# A nanobody against a Candidatus Jettenia plasmid stabilization system protein

A phenylalanine on the first strand of the target, a plasmid stabilization system protein from Candidatus Jettenia, sat among aromatic side chains of the starting nanobody. The structures and binding outcomes described here all came from computation, and none was measured in an experiment.

Target sequence: MAWTIAFKKDVFKFLDKQDAKVQERIKESLRTLLACLNKGTMPQSEIDIKRLKGKRKGFMRMRIGKIRLLFKIETSLQKVTIYAINGFVAQSRINI

Starting nanobody: EVQLVESGGGLVQAGGSLRLSCVASGINFRRYGMAWYRQPPGNERDWVATIGGGKTQYADSVKGRFTVSRDNAKNTLYLQMNSLEPEDTATYYCWDQLTFIWGQGTLVTVSS

Co-folded model of the target and the binder:
């Protein structure tokens, strides 16, 4: 497996507060993302992912139920960095 | 079943060196990335270094001073820490990317 993942420190506050079912859903979604990236693809039907625009250009958002993850993919480094996780945000946008 | 056990922490003076070890059991060590994180007193865990896919990556604050490596035959992850500074004082944890399992941590204290 060539792709790696790192978490910014604020993310662990959120993860540690979630119950086991929510934590496992987040972990499984991230494993799916990495599996796709290791095959040289992006998840299309498996995970709800969008590129962000404007002030957040270069960031991506992953939706897992009501949970949203803000992250970046650095293809040259084969690295995914998780910048934030919010338990609830406005329907059409991530406000982290 | 899956276990990560860190060791090698201790008290060291600024400018000194330490080598941390993380012994893994119950996982396929070669297949997935592993990382070191650290938790300074009163703060959250922060990413330090990652090894996986034949590459290493470092937080800016430790580049040039820390080296992550692993020995697949011994299922052991290492962190070589040189030129230690008081701000490196933290509990150091190893982390497995596949399982999201943490070790118990090993305390590093750097005195000025």
């Amino acid at each position: 497996m060539a792709w790696t993942i790192a978490f910014k420190k604020d993310v662990f506050k959120f993860l540690d507060k979630q119950d086991a079912k929510v934590q496992e859903r987040i972990k499984e979604s991230l494993r799916t993302l990495l599996a796709c990236l290791n095959k040289g693809t992006m998840p299309q039907s498996e995970i709800d992912i969008k590129r962000l625009k404007g002030k957040r250009k270069g960031f991506m958002r992953m939706r897992i139920g009501k949970i949203r993850l803000l992250f970046k993919i650095e293809t040259s480094l084969q690295k995914v960095t998780i910048y934030a996780i919010n338990g609830f945000v406005a329907q059409s946008r991530i406000n982290i | 079943e899956v276990q990560l056990v860190e060791s090698g922490g201790g008290l060291v003076q600024a400018g000194g060196s330490l080598r941390l070890s993380c012994v893994a059991s119950g996982i396929n060590f070669r297949r997935y990335g592993m990382a070191w994180y650290r938790q300074p007193p009163g703060n959250e865990r922060d990413w330090v270094a990652t090894i996986g896919g034949g590459k290493t990556q470092y937080a800016d604050s430790v580049k040039g001073r820390f080296t992550v490596s692993r020995d697949n035959a011994k299922n052991t992850l290492y962190l070589q820490m040189n030129s230690l500074e008081p701000e490196d004082t933290a509990t150091y944890y190893c982390w497995d990317q596949l399982t999201f399992i943490w070790g118990q941590g090993t305390l590093v204290t750097v005195s000025s």

Numbering runs sequentially along each chain, not by an antibody scheme. The phenylalanine was target F7, met by binder W95 and F100 of CDR3, while framework Y37 hydrogen-bonded to its backbone. CDR2 lay against target T4 and L77 to K79. A script chose the substitutions, each made on the best design so far, called the working design.

## The target's N-terminus and the CDR3 tip

The first design carried R31A in CDR1, where the binder's arginine had made a backbone-to-backbone hydrogen bond with target M1. Predicted affinity was neither gained nor lost, and the starting sequence stayed. Alanine only grazed M1, which suggested that neither the bond nor the long charged side chain mattered much.

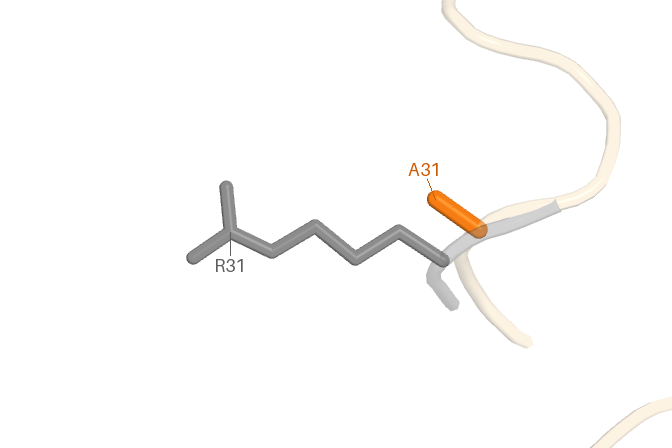
Binder R31A, with the old side chain gray and the new one orange; target residues, blue in these close-ups, are too distant to appear here. These views use one predicted model apiece and draw its polar contacts as dashes; the discussion ignores those that don't recur across predictions.

L98N and F100H changed CDR3 together. Binder L98 had a backbone hydrogen bond with target R31, and F100 rested on target F7, K27 and L30. When the pair was introduced, predicted binding declined sharply. The complex could not be modelled reliably. Two polar side chains may have suited this largely nonpolar patch poorly, but neither could be blamed alone.

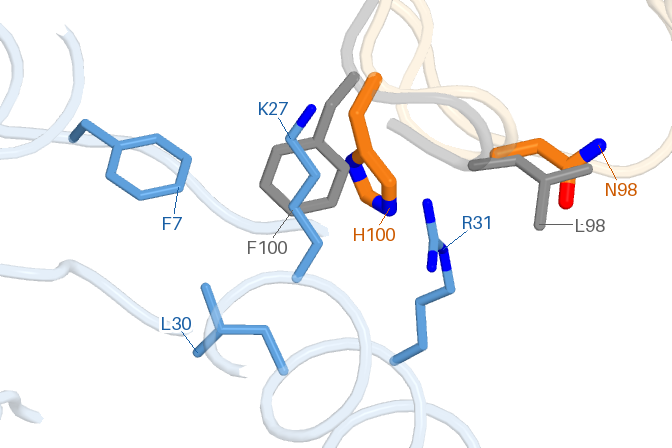
Binder L98N and F100H, laid onto the working design's pose, with target F7, K27, L30 and R31.

T99S removed a methyl group from a CDR3 threonine that only brushed target R31. The predicted verdict was a greatly impaired binder, with no dependable placement on the target. So faint a contact did not explain the result, though the branched side chain may have helped shape the loop.

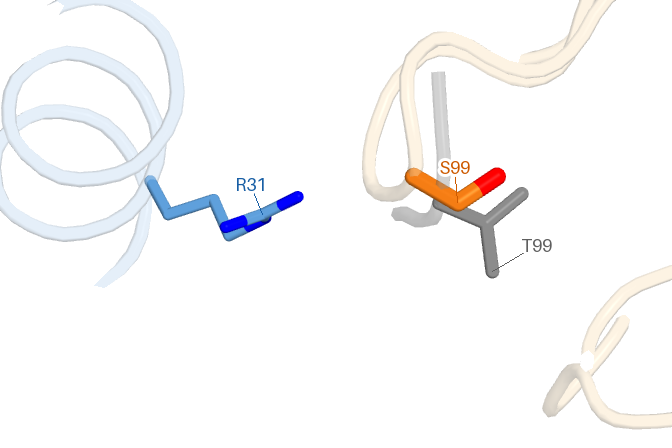
Binder T99S beside target R31.

## The first strand and its neighboring helices

Y32L in CDR1 came with T50S in CDR2. Binder Y32 had leaned on target M1, and T50 on target T4. After these substitutions, the binder was predicted to hold on far more loosely than the working design. Its position became uncertain. Both side chains had shrunk, so lost packing at either site was a plausible cause.

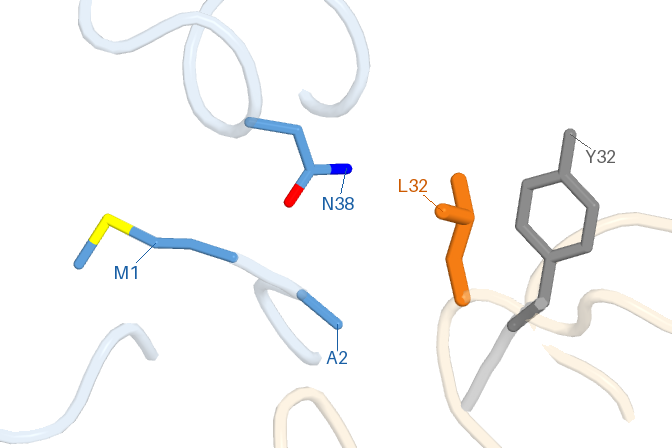
Binder Y32L with target M1, A2 and N38.

T50N changed that same threonine against target T4 on its own. As a result, a great deal of predicted affinity was gained, and this became the working design. Binder N50 kept the packing and added hydrogen bonds to T4 and the backbone of target I5. An amide can both donate and accept hydrogen bonds, which probably suited the strand's exposed polar groups. The gain came even though binder E44 and D46 lost their packing against target K13 and K9, respectively.

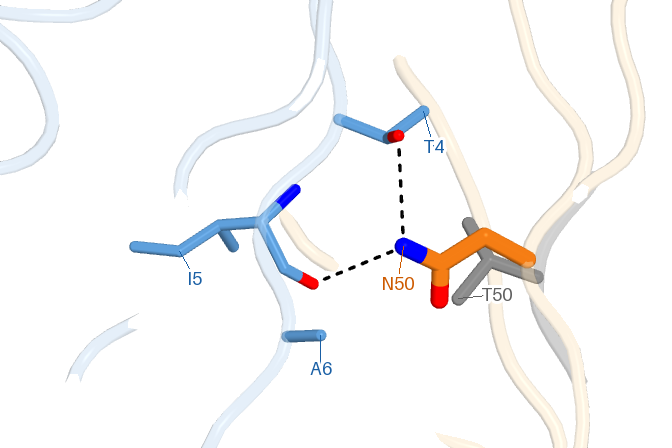
Binder T50N with target T4, I5 and A6.

The next design combined W95H and F100N. Binder W95 had covered target I5, F7 and F12, while F100 now met target F7, L15 and K27. With both introduced, modelled binding fell steeply. No trustworthy arrangement emerged. Smaller, more polar residues presumably could not replace the two aromatics around F7.

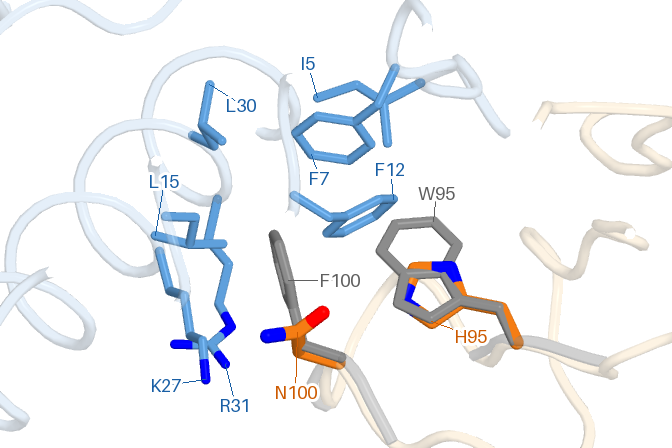
Binder W95H and F100N, laid onto the working design's pose, with target I5, F7, F12, L15 and K27 among the residues drawn.

N50L and W95D replaced the binder asparagine bonded to target T4 and I5 and the tryptophan over target I5, F7 and F12. The design was judged a far weaker binder in the prediction, and its docking was unresolved. Leucine has no side-chain hydrogen bonds to offer, and aspartate would bring charge to a hydrophobic patch. Either mismatch could have been enough.

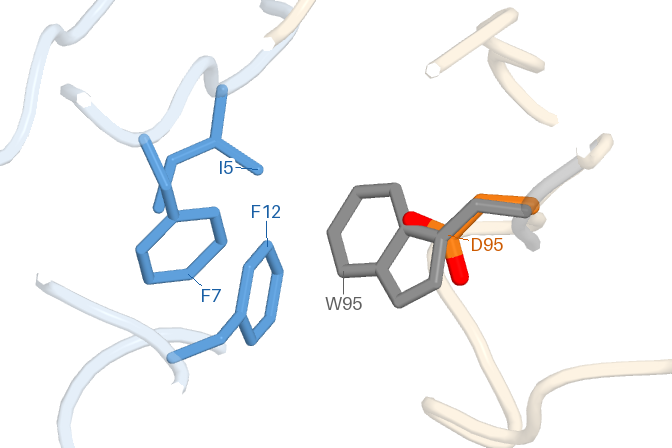
Binder W95D, laid onto the working design's pose, with target I5, F7 and F12.

G52L was paired with L98I. Binder G52 had lain just within reach of target A2 and T4, and L98 had its backbone bond to target R31. Afterward, the predicted hold was much looser. No convincing complex formed in the model. Leucine may have crowded the strand, or isoleucine's branching near the backbone may have disturbed CDR3.

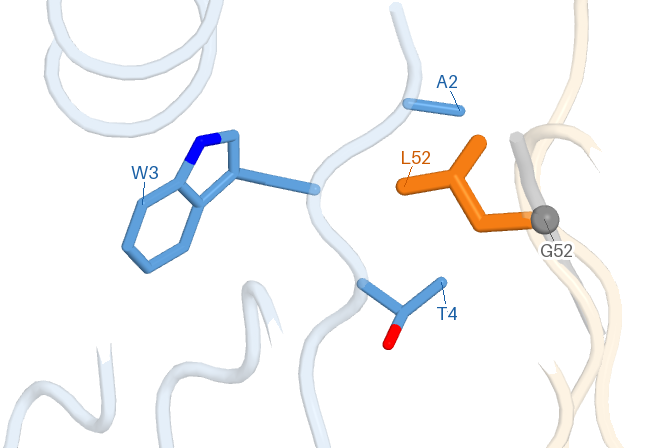
Binder G52L, laid onto the working design's pose, with target A2, W3 and T4.

W95Y and L98Y put tyrosines in place of the binder tryptophan on target I5, F7 and F12 and the leucine bonded to target R31. Much predicted affinity was lost. Y95 reached only F7, and binder Q97 lost its hydrogen bond to the target W3 backbone and its contact with target L34. Y98 kept the backbone bond and, along with binder F100, now pressed against target R31, while binder E44 regained target K13. These additions apparently could not offset a poorer fit along the strand.

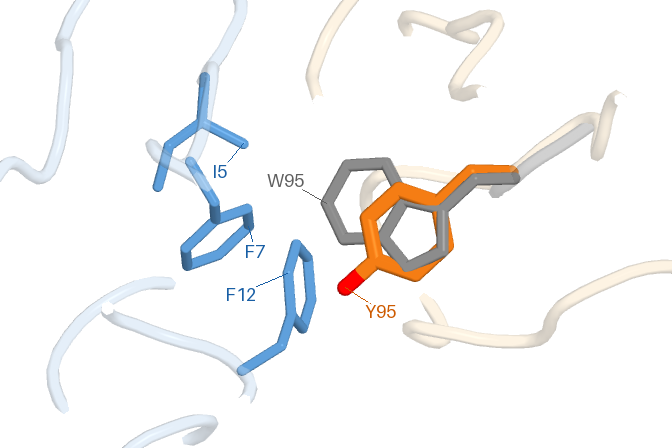
Binder W95Y with target I5, F7 and F12.

G33V and G53L added side chains to binder glycines in CDR1 and CDR2 that had skimmed target T4 and A2, respectively. With them in place, predicted binding dropped heavily. The binder could not be placed with any certainty. These positions may have lacked room, or needed backbone angles that glycine adopts most easily.

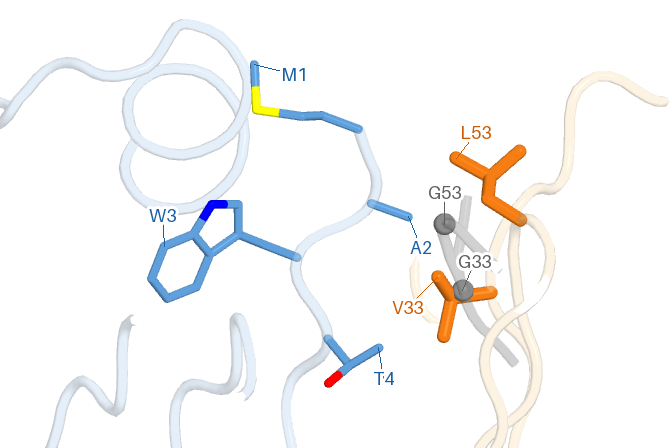
Binder G33V and G53L with target M1, A2, W3 and T4.

## CDR2 and target L77 to K79

R31D and K55N were made together. In the working design, binder R31 had no steady contact, and K55 lay against target Q78. The predicted verdict was an improved binder, and both substitutions were carried forward. D31 still made no steady contact, whereas N55 hydrogen-bonded to the backbone of target L77. That bond was the visible explanation, although shedding positive charge near a lysine-rich target could also have helped.

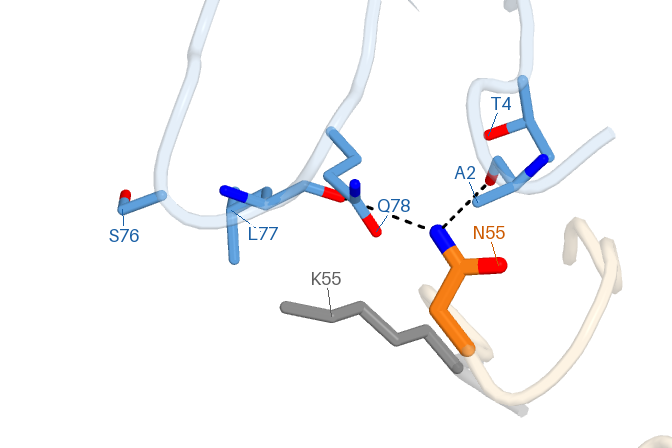
Binder K55N with target A2, T4, S76, L77 and Q78.

D31Y and N55K revisited the binder's unengaged aspartate and its asparagine bonded to target L77. After this pair, the computed hold was far looser than the working design's. Y31 found no steady partner, K55 returned to target Q78 without the L77 bond, and binder F100 lost a contact with target F12. This fit a preference for asparagine at 55, but position 31 had again changed alongside it.

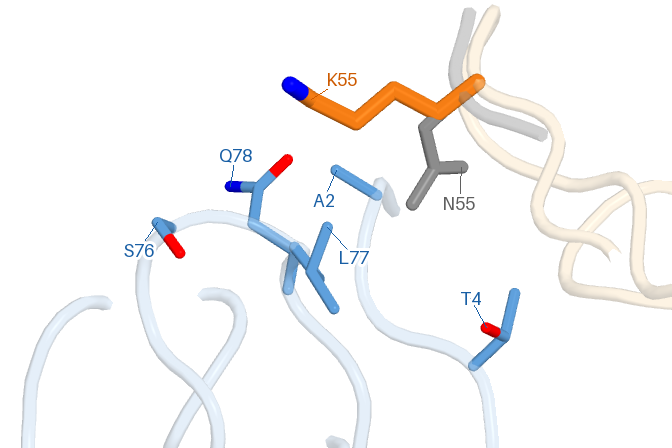
Binder N55K with target A2, T4, S76, L77 and Q78.

Q57Y came with W95F. Binder Q57 had hydrogen-bonded to target T4 and the L77 backbone while resting on K79, and W95 had spanned target I5, F7 and F12. The result was a large loss of predicted affinity. The model gave no reliable binding geometry. Tyrosine may have been too bulky at 57, or phenylalanine too small at 95.

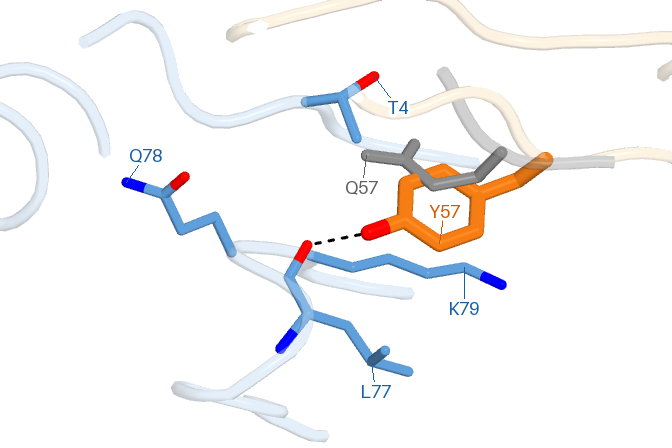
Binder Q57Y with target T4, L77, Q78 and K79.

I51V and Q57S shortened a binder isoleucine that grazed target T4 and the glutamine linking target T4, L77 and K79. Predicted binding held steady, and the working design was kept. V51 still grazed T4, while S57 lost the hydrogen bonds and only brushed K79. Glutamine's bonds therefore seemed dispensable, unless valine had compensated.

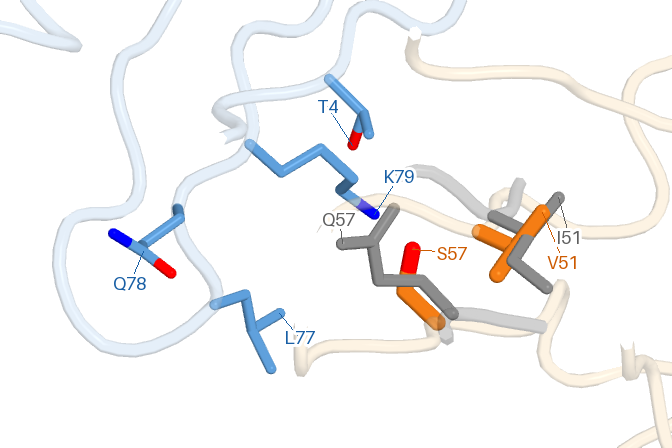
Binder I51V and Q57S with target T4, L77, Q78 and K79.

G52A and Q57N altered the binder glycine near target A2 and T4 and that same glutamine. This was predicted to be a better binder, and it became the working design. A52 nestled against target A2, N57 kept the glutamine's contacts, and binder N55 gained a hydrogen bond to the target Q78 backbone. A methyl group may have filled a gap too small for leucine, or the shorter amide may have drawn CDR2 closer. Their contributions were not separated.

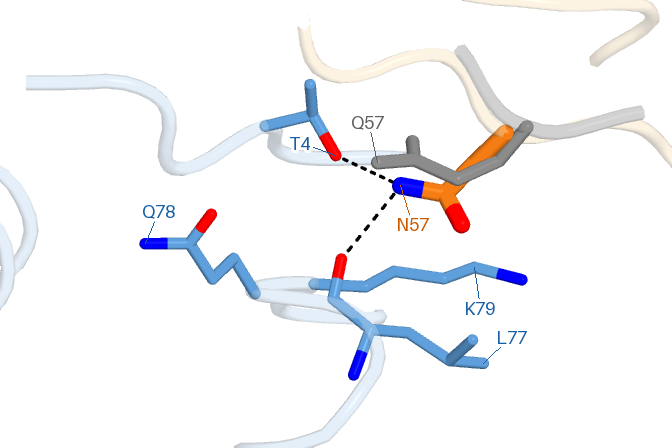
Binder Q57N with target T4, L77, Q78 and K79.

I51L and N57R replaced the binder isoleucine near target T4 and the asparagine engaging target T4, L77 and K79. The binder was then expected to hold on much more loosely. L51 had no steady contact. R57 kept the L77 backbone bond and lay against that residue, but lost T4 and K79. Binder N55 lost its bond to target Q78, though binder F100 gained target L30. A long cation beside K79 may have displaced CDR2, with leucine possibly contributing.

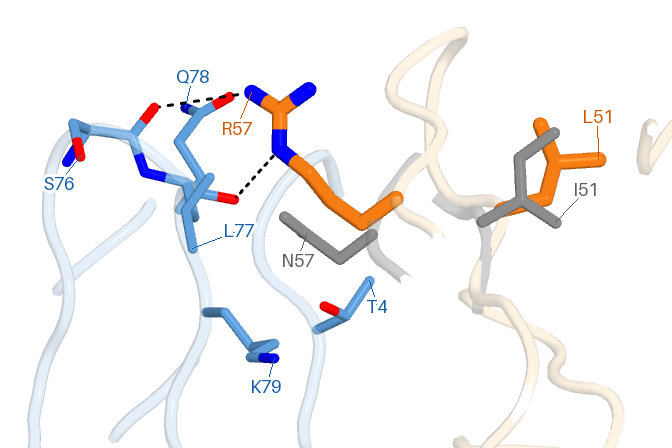
Binder I51L and N57R with target T4, S76, L77, Q78 and K79.

## The whole interface

The best design carried R31D, T50N, G52A, K55N and Q57N. It was predicted to bind far better than the starting nanobody, with a confidently modelled interface.

Final nanobody: EVQLVESGGGLVQAGGSLRLSCVASGINFRDYGMAWYRQPPGNERDWVANIAGGNTNYADSVKGRFTVSRDNAKNTLYLQMNSLEPEDTATYYCWDQLTFIWGQGTLVTVSS

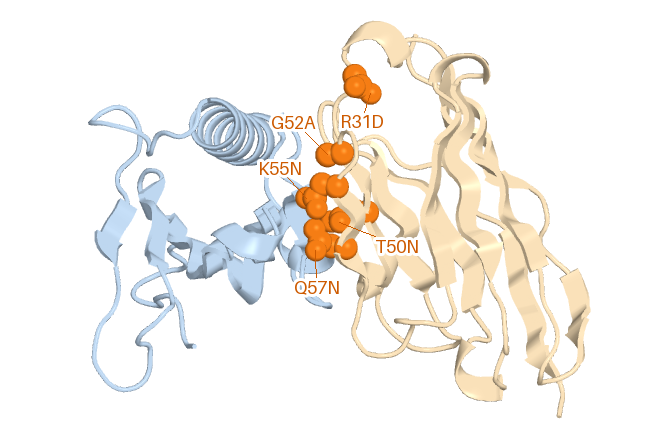
The final complex, with the target pale blue, the binder pale orange and the side chains that differ from the start as orange spheres.

## What this target wanted from a binder

The predictions favored compact polar side chains in CDR2. The clearest case was binder N50, bonded to target T4 and the I5 backbone, the only gain traced to a single substitution. Binder N55 reached the backbones of target A2, L77 and Q78, N57 bridged target T4 and L77, and A52 fitted against target A2. Support for these came only from paired changes.

Around target F7 and F12, the predictions favored keeping large aromatics. Binder W95 and F100 covered this patch, and every design that replaced either fared far worse, though always with a second substitution present. Binder Y37, W47, Q97 and W102 also lined the interface but were never varied, and binder E44 formed a salt bridge with target K13 in the final model.

The predictions argued against polar or charged replacements on the hydrophobic patch, bulk at binder positions 33, 52, 53 and 57, and a return to lysine at 55, again on paired evidence. They also favored retaining binder L98 and T99. Serine at 99 alone caused a large predicted loss, so a residue with little target contact was not necessarily free to change.